# Editing a minibinder against a universal stress protein

The target is a universal stress protein from Halobacteria.

Target sequence: MYTDVLLATDGSRTAREAMDHAIALATAHDATLHAVYVVETRTAYDNAIVDPETVRENLRREGEAATEAVRSAAGTGLEVVTDVRTGIPHEELLAYVAAEGIDLVVMGSTGRSTMKAVLLGSTASAVVEGAEVPVVLVGDATESEDAGTDAEAEPSGDDDASRPL

Starting binder: SPLRLRVIYSPYGLGIEVFTENPMDLVLAVPRLFRRLRKIPVSREIVIEVEVDVKSEADIQRAVEEIVRFFEENR

Predicted complex (target, then binder):
Amino acid sequence: MYTDVLLATDGSRTAREAMDHAIALATAHDATLHAVYVVETRTAYDNAIVDPETVRENLRREGEAATEAVRSAAGTGLEVVTDVRTGIPHEELLAYVAAEGIDLVVMGSTGRSTMKAVLLGSTASAVVEGAEVPVVLVGDATESEDAGTDAEAEPSGDDDASRPL
Amino acid sequence: SPLRLRVIYSPYGLGIEVFTENPMDLVLAVPRLFRRLRKIPVSREIVIEVEVDVKSEADIQRAVEEIVRFFEENR
Repeated sequence: MYTDVLLATDGSRTAREAMDHAIALATAHDATLHAVYVVETRTAYDNAIVDPETVRENLRREGEAATEAVRSAAGTGLEVVTDVRTGIPHEELLAYVAAEGIDLVVMGSTGRSTMKAVLLGSTASAVVEGAEVPVVLVGDATESEDAGTDAEAEPSGDDDASRPL
Repeated sequence: SPLRLRVIYSPYGLGIEVFTENPMDLVLAVPRLFRRLRKIPVSREIVIEVEVDVKSEADIQRAVEEIVRFFEENR
């Protein structure tokens, strides 16, 4: 069904869990797996005491390591393409989707962590809204379903769709 | 093993958030959901979350049918 699967990776914990799931999906469909890391330009901006060029170089090296880890985990039975880009994450990811004919996106969600105020990361939200292809968001499975904090932010806009639940 | 699926579907896009320790549950559930749901266009954003204790593939299929039925009835 799918021929080209994009894994968006940012080195976070949920991105690593997304890697395992993206490999499983791509393998099941004999698809090419595209592992893409975006070095965010504002993160590379003068927010460090050291030389900004050094910060950007370190982030680029981190991206190369993260995408190569995907290739290593996938093994020799799966075609993997790696790419490290610089820019605004959701803009670069959506551009990649269009340019490379991606038909499925896999990425981490922020999931549930120490900060309950954010259910989806800003990059994940922007990709879901902007992509013209399906998006799989992989959450942190190691967190228990605690507090039942699924006070869905969206139901307030619906007539009664959320109430019959 | 526990599987939790949160489907976020709107006129702008379809996302499936998956919480599982077993990637095979995702491999079985996600393509089925996307294939079925793209046949059910929605006019507004609708979110549903389903949790199932997967003991066999049949449990996944039942969860998929529950989600699909929900969107058929609420689109």

All structures and binding effects described here are computed, not measured.

## Isoleucine 16 to tryptophan

What happens on changing the binder's isoleucine 16 to tryptophan? The mutant is predicted to bind worse. Ile16, in the second strand, makes backbone hydrogen bonds with target Val135 and Leu137, whereas the mutant has no reliable placement. The bulky indole may disturb this strand pairing.

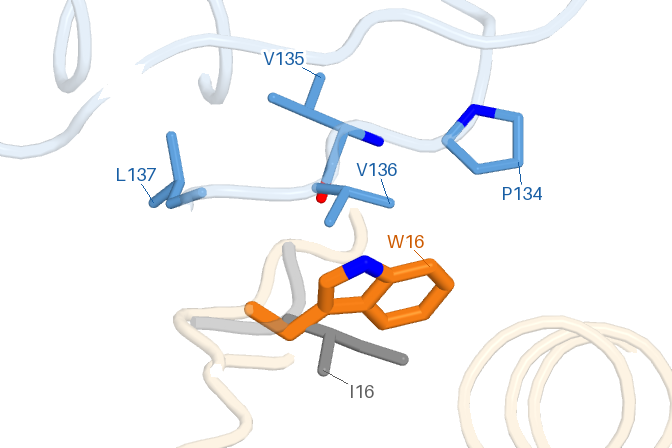
Isoleucine 16 (gray) to tryptophan (orange), overlaid on the earlier pose, with target Pro134 to Leu137 in blue. Here and below, any dashes link polar atoms that lie close in one sampled model; a bond that most other predictions lack is treated as absent in the text.

## Leucine 14 to isoleucine

Does swapping isomers, leucine 14 to isoleucine, matter? It does: predicted binding is worse. Leu14, on the same strand, only grazes target Val135, so its contacts hardly explain why the mutant's pose becomes uncertain.

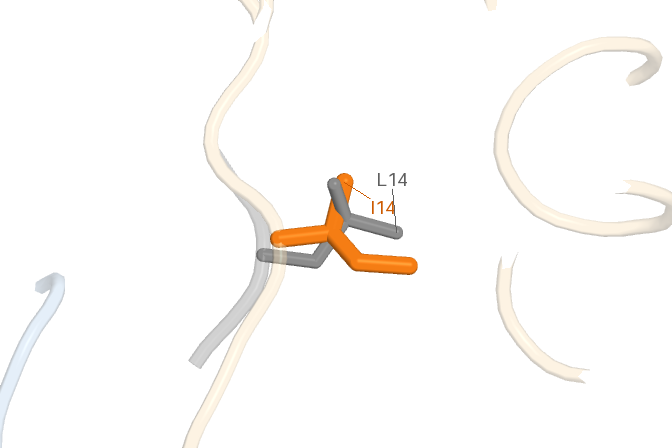
Leucine 14 to isoleucine, overlaid on the earlier pose, with no target residue near enough to draw.

## Glutamate 49 to tyrosine

How does the third strand take glutamate 49 to tyrosine? This mutant is predicted to bind worse. It has no dependable pose, though Glu49 makes no lasting target contact, leaving the cause unclear.

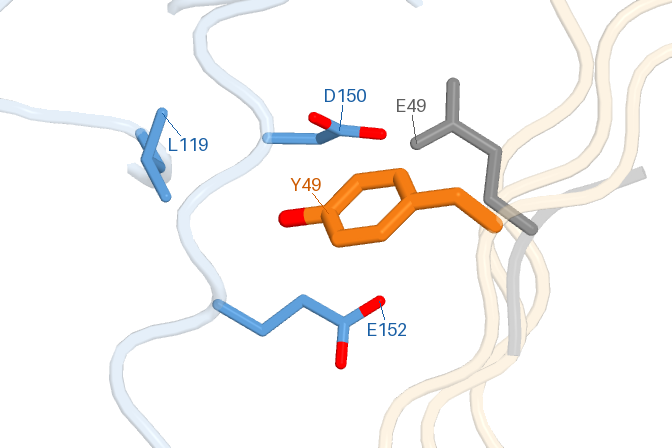
Glutamate 49 to tyrosine, overlaid on the earlier pose, with target Leu119, Asp150 and Glu152.

## Isoleucine 16 to phenylalanine, glutamate 45 to histidine

What about isoleucine 16 to phenylalanine together with glutamate 45 to histidine? Predicted binding is about the same, and neither edit is kept. Phe16 retains the backbone bonds to target Val135 and Leu137, while loop position 45 stays out of steady contact. As the binder shifts, its Val18 gains packing against target Val138, its Phe34 trades target Val136 for Val133, and its Leu26 loses target Leu25. Position 16 seems to have room for phenylalanine's ring, though not tryptophan's.

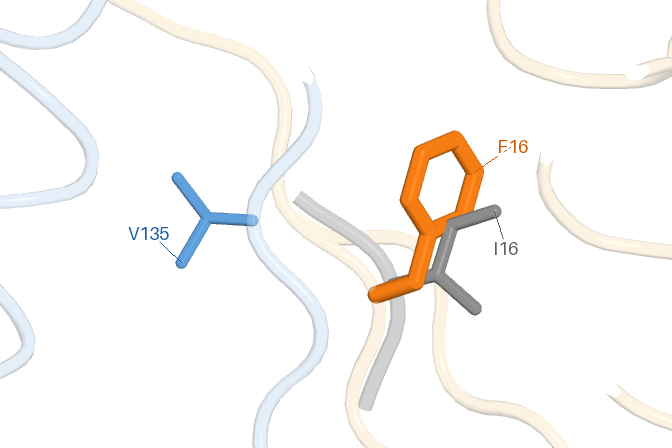
Isoleucine 16 to phenylalanine, beside target Val135.

## Arginine 6 to methionine

What comes of removing a first-strand charge with arginine 6 to methionine? The design is predicted to bind worse. Arg6 has no steady partner on the target, so no lost contact accounts for the mutant's uncertain placement.

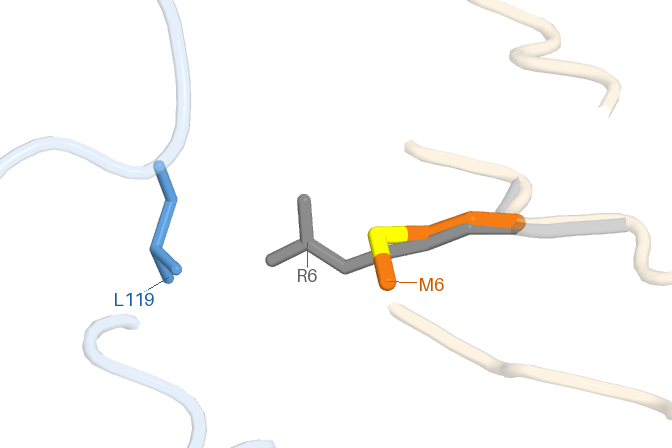
Arginine 6 to methionine, overlaid on the earlier pose, near target Leu119.

## Leucine 26 to arginine

In the binder's helix, how does leucine 26 to arginine fare? Worse binding is predicted. Leu26 rests against His21 and Leu25 of a target helix, and with arginine no convincing complex emerges. A long, charged side chain probably fits poorly on this partly nonpolar patch.

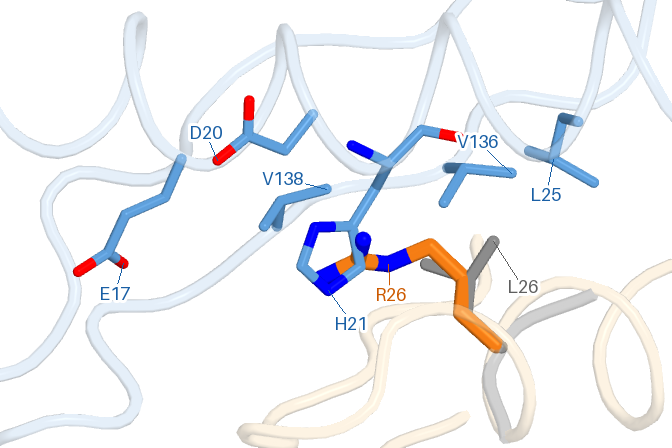
Leucine 26 to arginine, overlaid on the earlier pose, with target His21, Leu25, Val136 and Val138.

## Proline 31 to tyrosine

And proline 31 to tyrosine, further along the helix? The mutant is predicted to bind worse. Pro31 lightly brushes target Tyr2 and His29, while the tyrosine version cannot be placed with confidence. There may be too little space for an aromatic ring.

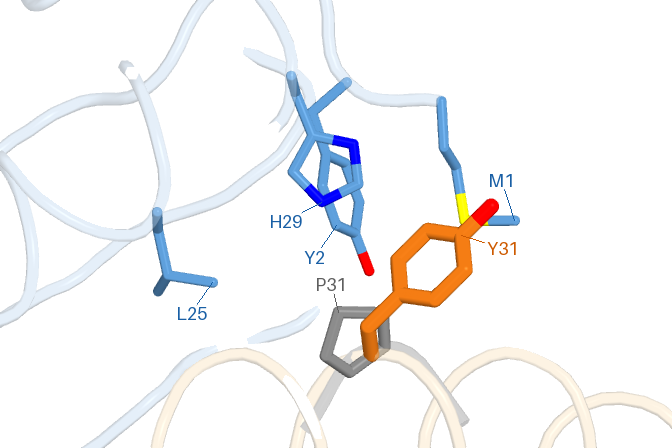
Proline 31 to tyrosine, overlaid on the earlier pose, with target Tyr2, Leu25 and His29.

## Glutamate 17 to isoleucine

Does the second strand benefit from glutamate 17 to isoleucine? No, predicted binding is worse. The binder's Glu17 hydrogen-bonds to target Ser109 and lies against both it and Leu137; the mutant's pose is unreliable. Isoleucine's side chain cannot make that bond, a plausible reason for the decline.

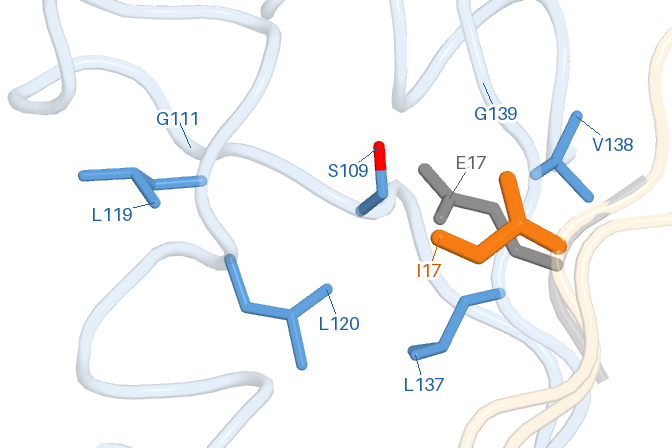
Glutamate 17 to isoleucine, among target residues including Ser109, Leu120 and Leu137.

## Phenylalanine 19 to serine, proline 31 to phenylalanine

What if phenylalanine 19 to serine accompanies proline 31 to phenylalanine? The double mutant is predicted to bind worse. Beforehand, the strand's Phe19 covers target Gly139 and Pro31 skims target Tyr2 and His29; afterward, no trustworthy pose remains. Lost packing, crowding at position 31, or both could be responsible.

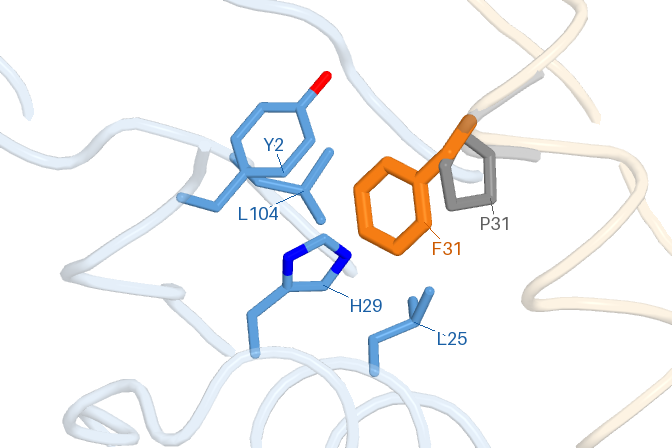
Proline 31 to phenylalanine, with target Tyr2, Leu25, His29 and Leu104.

## Phenylalanine 34 to valine

What does shrinking a helix residue, phenylalanine 34 to valine, do? The mutant is predicted to bind far better and replaces the start as the best design so far. Phe34 contacts target Pro134 and Val136, while Val34 keeps only Pro134. However, the binder shifts, bringing its Leu14 against target Pro134 and its Leu26 against target Val136. The smaller side chain may let both strand and helix settle more snugly.

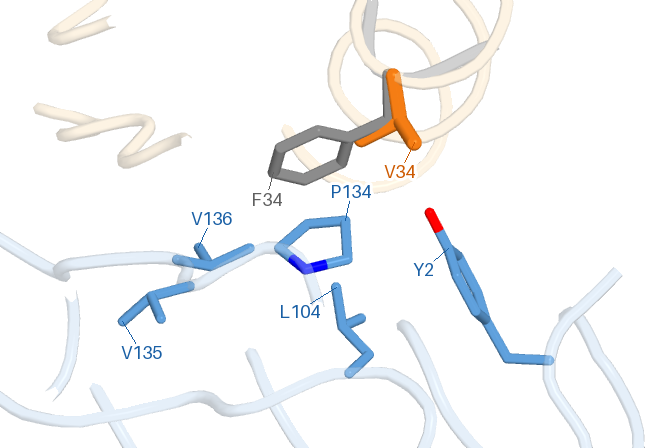
Phenylalanine 34 to valine, with target Tyr2, Leu104, Pro134 and Val136.

## Arginine 38 to lysine

With Val34 in place, what follows from arginine 38 to lysine? Predicted binding is far worse. Arg38, in the helix, has no persistent target contact and lysine preserves its charge, so the contacts leave the loss of a reliable pose unexplained.

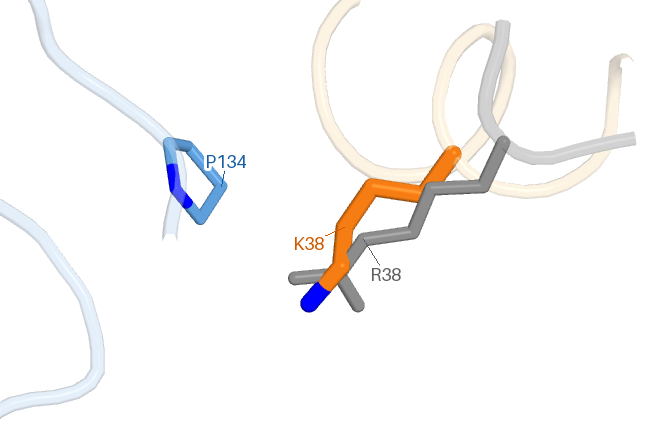
Arginine 38 to lysine, near target Pro134.

## Glycine 13 to leucine

How does adding a side chain, glycine 13 to leucine, turn out? This mutant is predicted to bind far worse. Gly13, in the second strand, just reaches target Val128, and with leucine the placement becomes doubtful. The site may need glycine's small size or its backbone freedom.

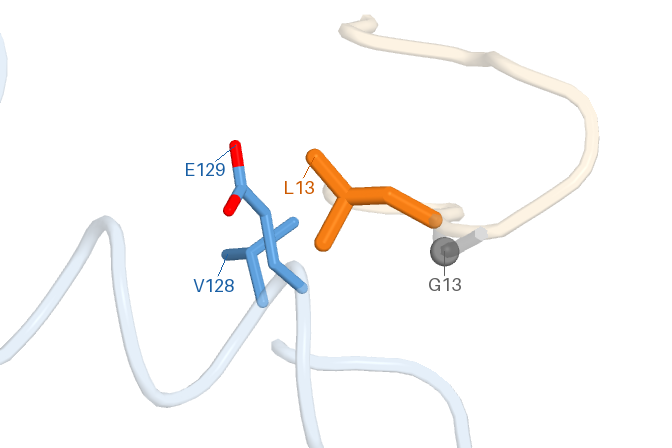
Glycine 13 to leucine, overlaid on the earlier pose, with target Val128 and Glu129.

## Tyrosine 12 to serine

In the adjoining loop, what is the effect of tyrosine 12 to serine? The design is predicted to bind better, and Ser12 is carried forward with Val34. Either residue makes only glancing contact with target Val128, Glu129 and Ala131. The pose shifts, but no new contact explains the gain.

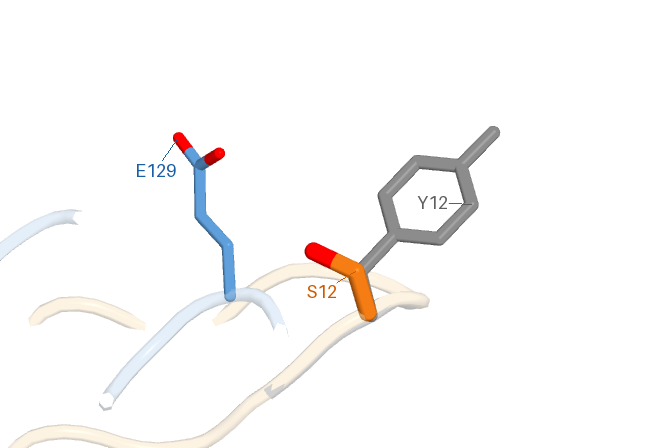
Tyrosine 12 to serine, with the old binder overlaid on the new pose, near target Glu129.

## Leucine 26 to threonine, valine 34 to threonine

How does the helix respond to leucine 26 to threonine plus valine 34 to threonine? Better binding is predicted, and both edits join the best design so far. In a shifted pose, Thr26 keeps leucine's packing against target His21 and Leu25, loses Val136 and adds a hydrogen bond to His21. Thr34 still meets target Pro134 and adds a hydrogen bond to target Tyr2. Threonine offers both a methyl and a hydroxyl group, which may suit these mixed surfaces, although neither edit can be credited alone.

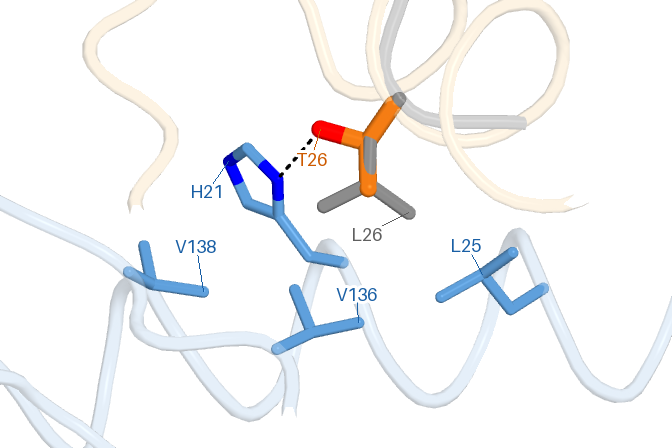
Leucine 26 to threonine, with target His21, Leu25, Val136 and Val138.

## Leucine 14 to tyrosine

Does leucine 14 to tyrosine suit the second strand? The mutant is predicted to bind worse. Both residues lie against target Pro134 and form a backbone hydrogen bond with Val135, so these contacts do not explain the difference. The binder moves, perhaps to accommodate the ring.

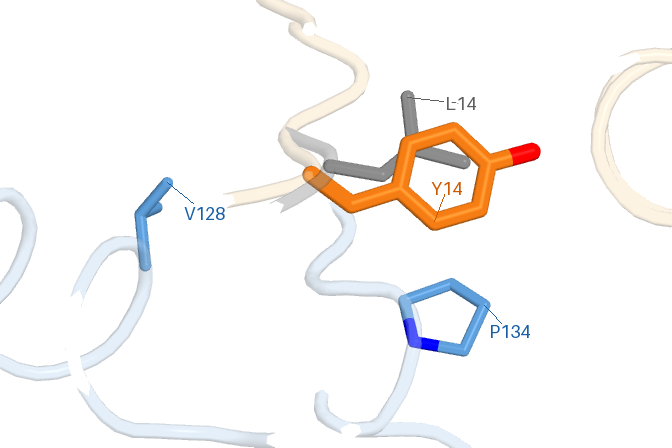
Leucine 14 to tyrosine, with the old binder overlaid on the new pose, beside target Val128 and Pro134.

## Arginine 6 to lysine

What results from arginine 6 to lysine? Predicted binding is essentially unchanged, and Arg6 stays. The pose shifts, with each residue only brushing target Val118. Since methionine fares worse, positive charge may matter here, though that edit is made in a different background.

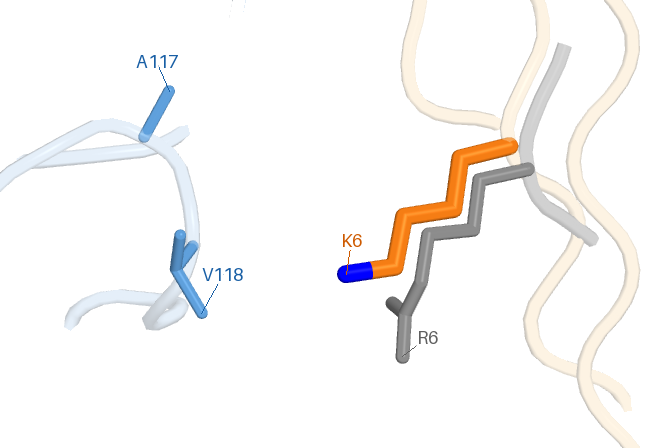
Arginine 6 to lysine, near target Ala117 and Val118.

## Glutamate 21 to aspartate

Does shortening a loop residue, glutamate 21 to aspartate, make a difference? The mutant is predicted to bind about as well, and the edit is not kept. Glu21 sits near the like-charged target Glu143, whereas Asp21 grazes target Ala141. Any relief of repulsion seems too small to matter.

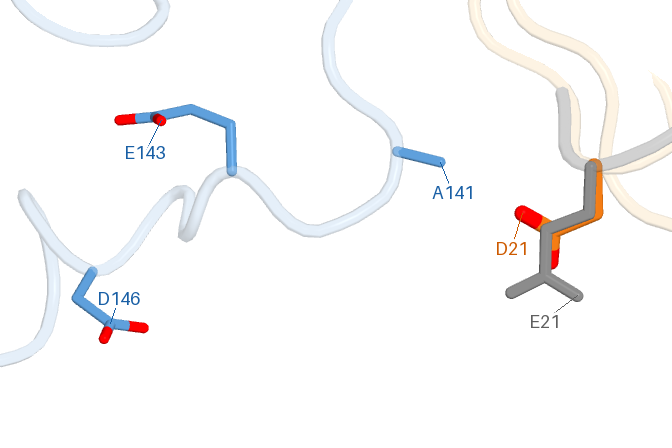
Glutamate 21 to aspartate, with target Ala141, Glu143 and Asp146.

## What this target wants from a binder

The best design overall combines tyrosine 12 to serine, leucine 26 to threonine and phenylalanine 34 to threonine. It has a confidently modelled interface and is predicted to bind far better than the start.

Final binder: SPLRLRVIYSPSGLGIEVFTENPMDTVLAVPRLTRRLRKIPVSREIVIEVEVDVKSEADIQRAVEEIVRFFEENR

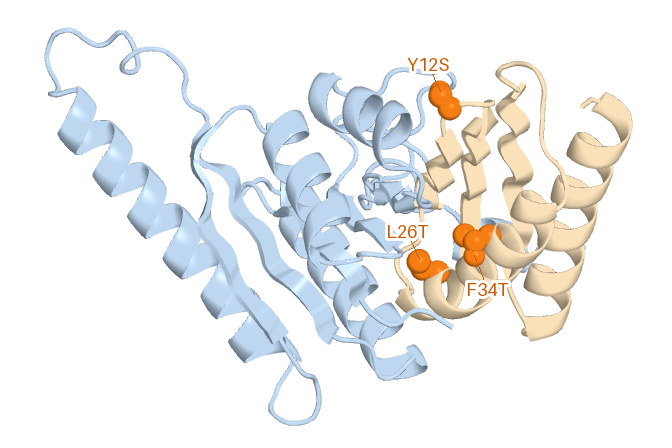
The final complex, with the target pale blue, the binder pale orange and side chains that differ from the start as orange spheres.

The predictions favor a binder strand whose Leu14, Ile16 and Val18 pair through their backbones with target Val135, Leu137 and Gly139. Along it, they prefer leucine at 14 against target Pro134, isoleucine or possibly phenylalanine at 16, and glutamate at 17 to bond with target Ser109. The binder's Phe19 adds cover over target Gly139.

On the binder's helix, they favor compact side chains. Pro23, Val27 and Pro31 meet the target helix spanning Asp20 to His29, Val30 meets target Val136, and threonines at 26 and 34, tested as a pair, combine packing with hydrogen bonds to target His21 and Tyr2.

They disfavor tryptophan at binder position 16, arginine at 26, and aromatic rings at 12, 14, 31 and 34. They also favor keeping the binder's Gly13, Arg38, Glu49 and a positive residue at 6, even though these make little or no contact with the target.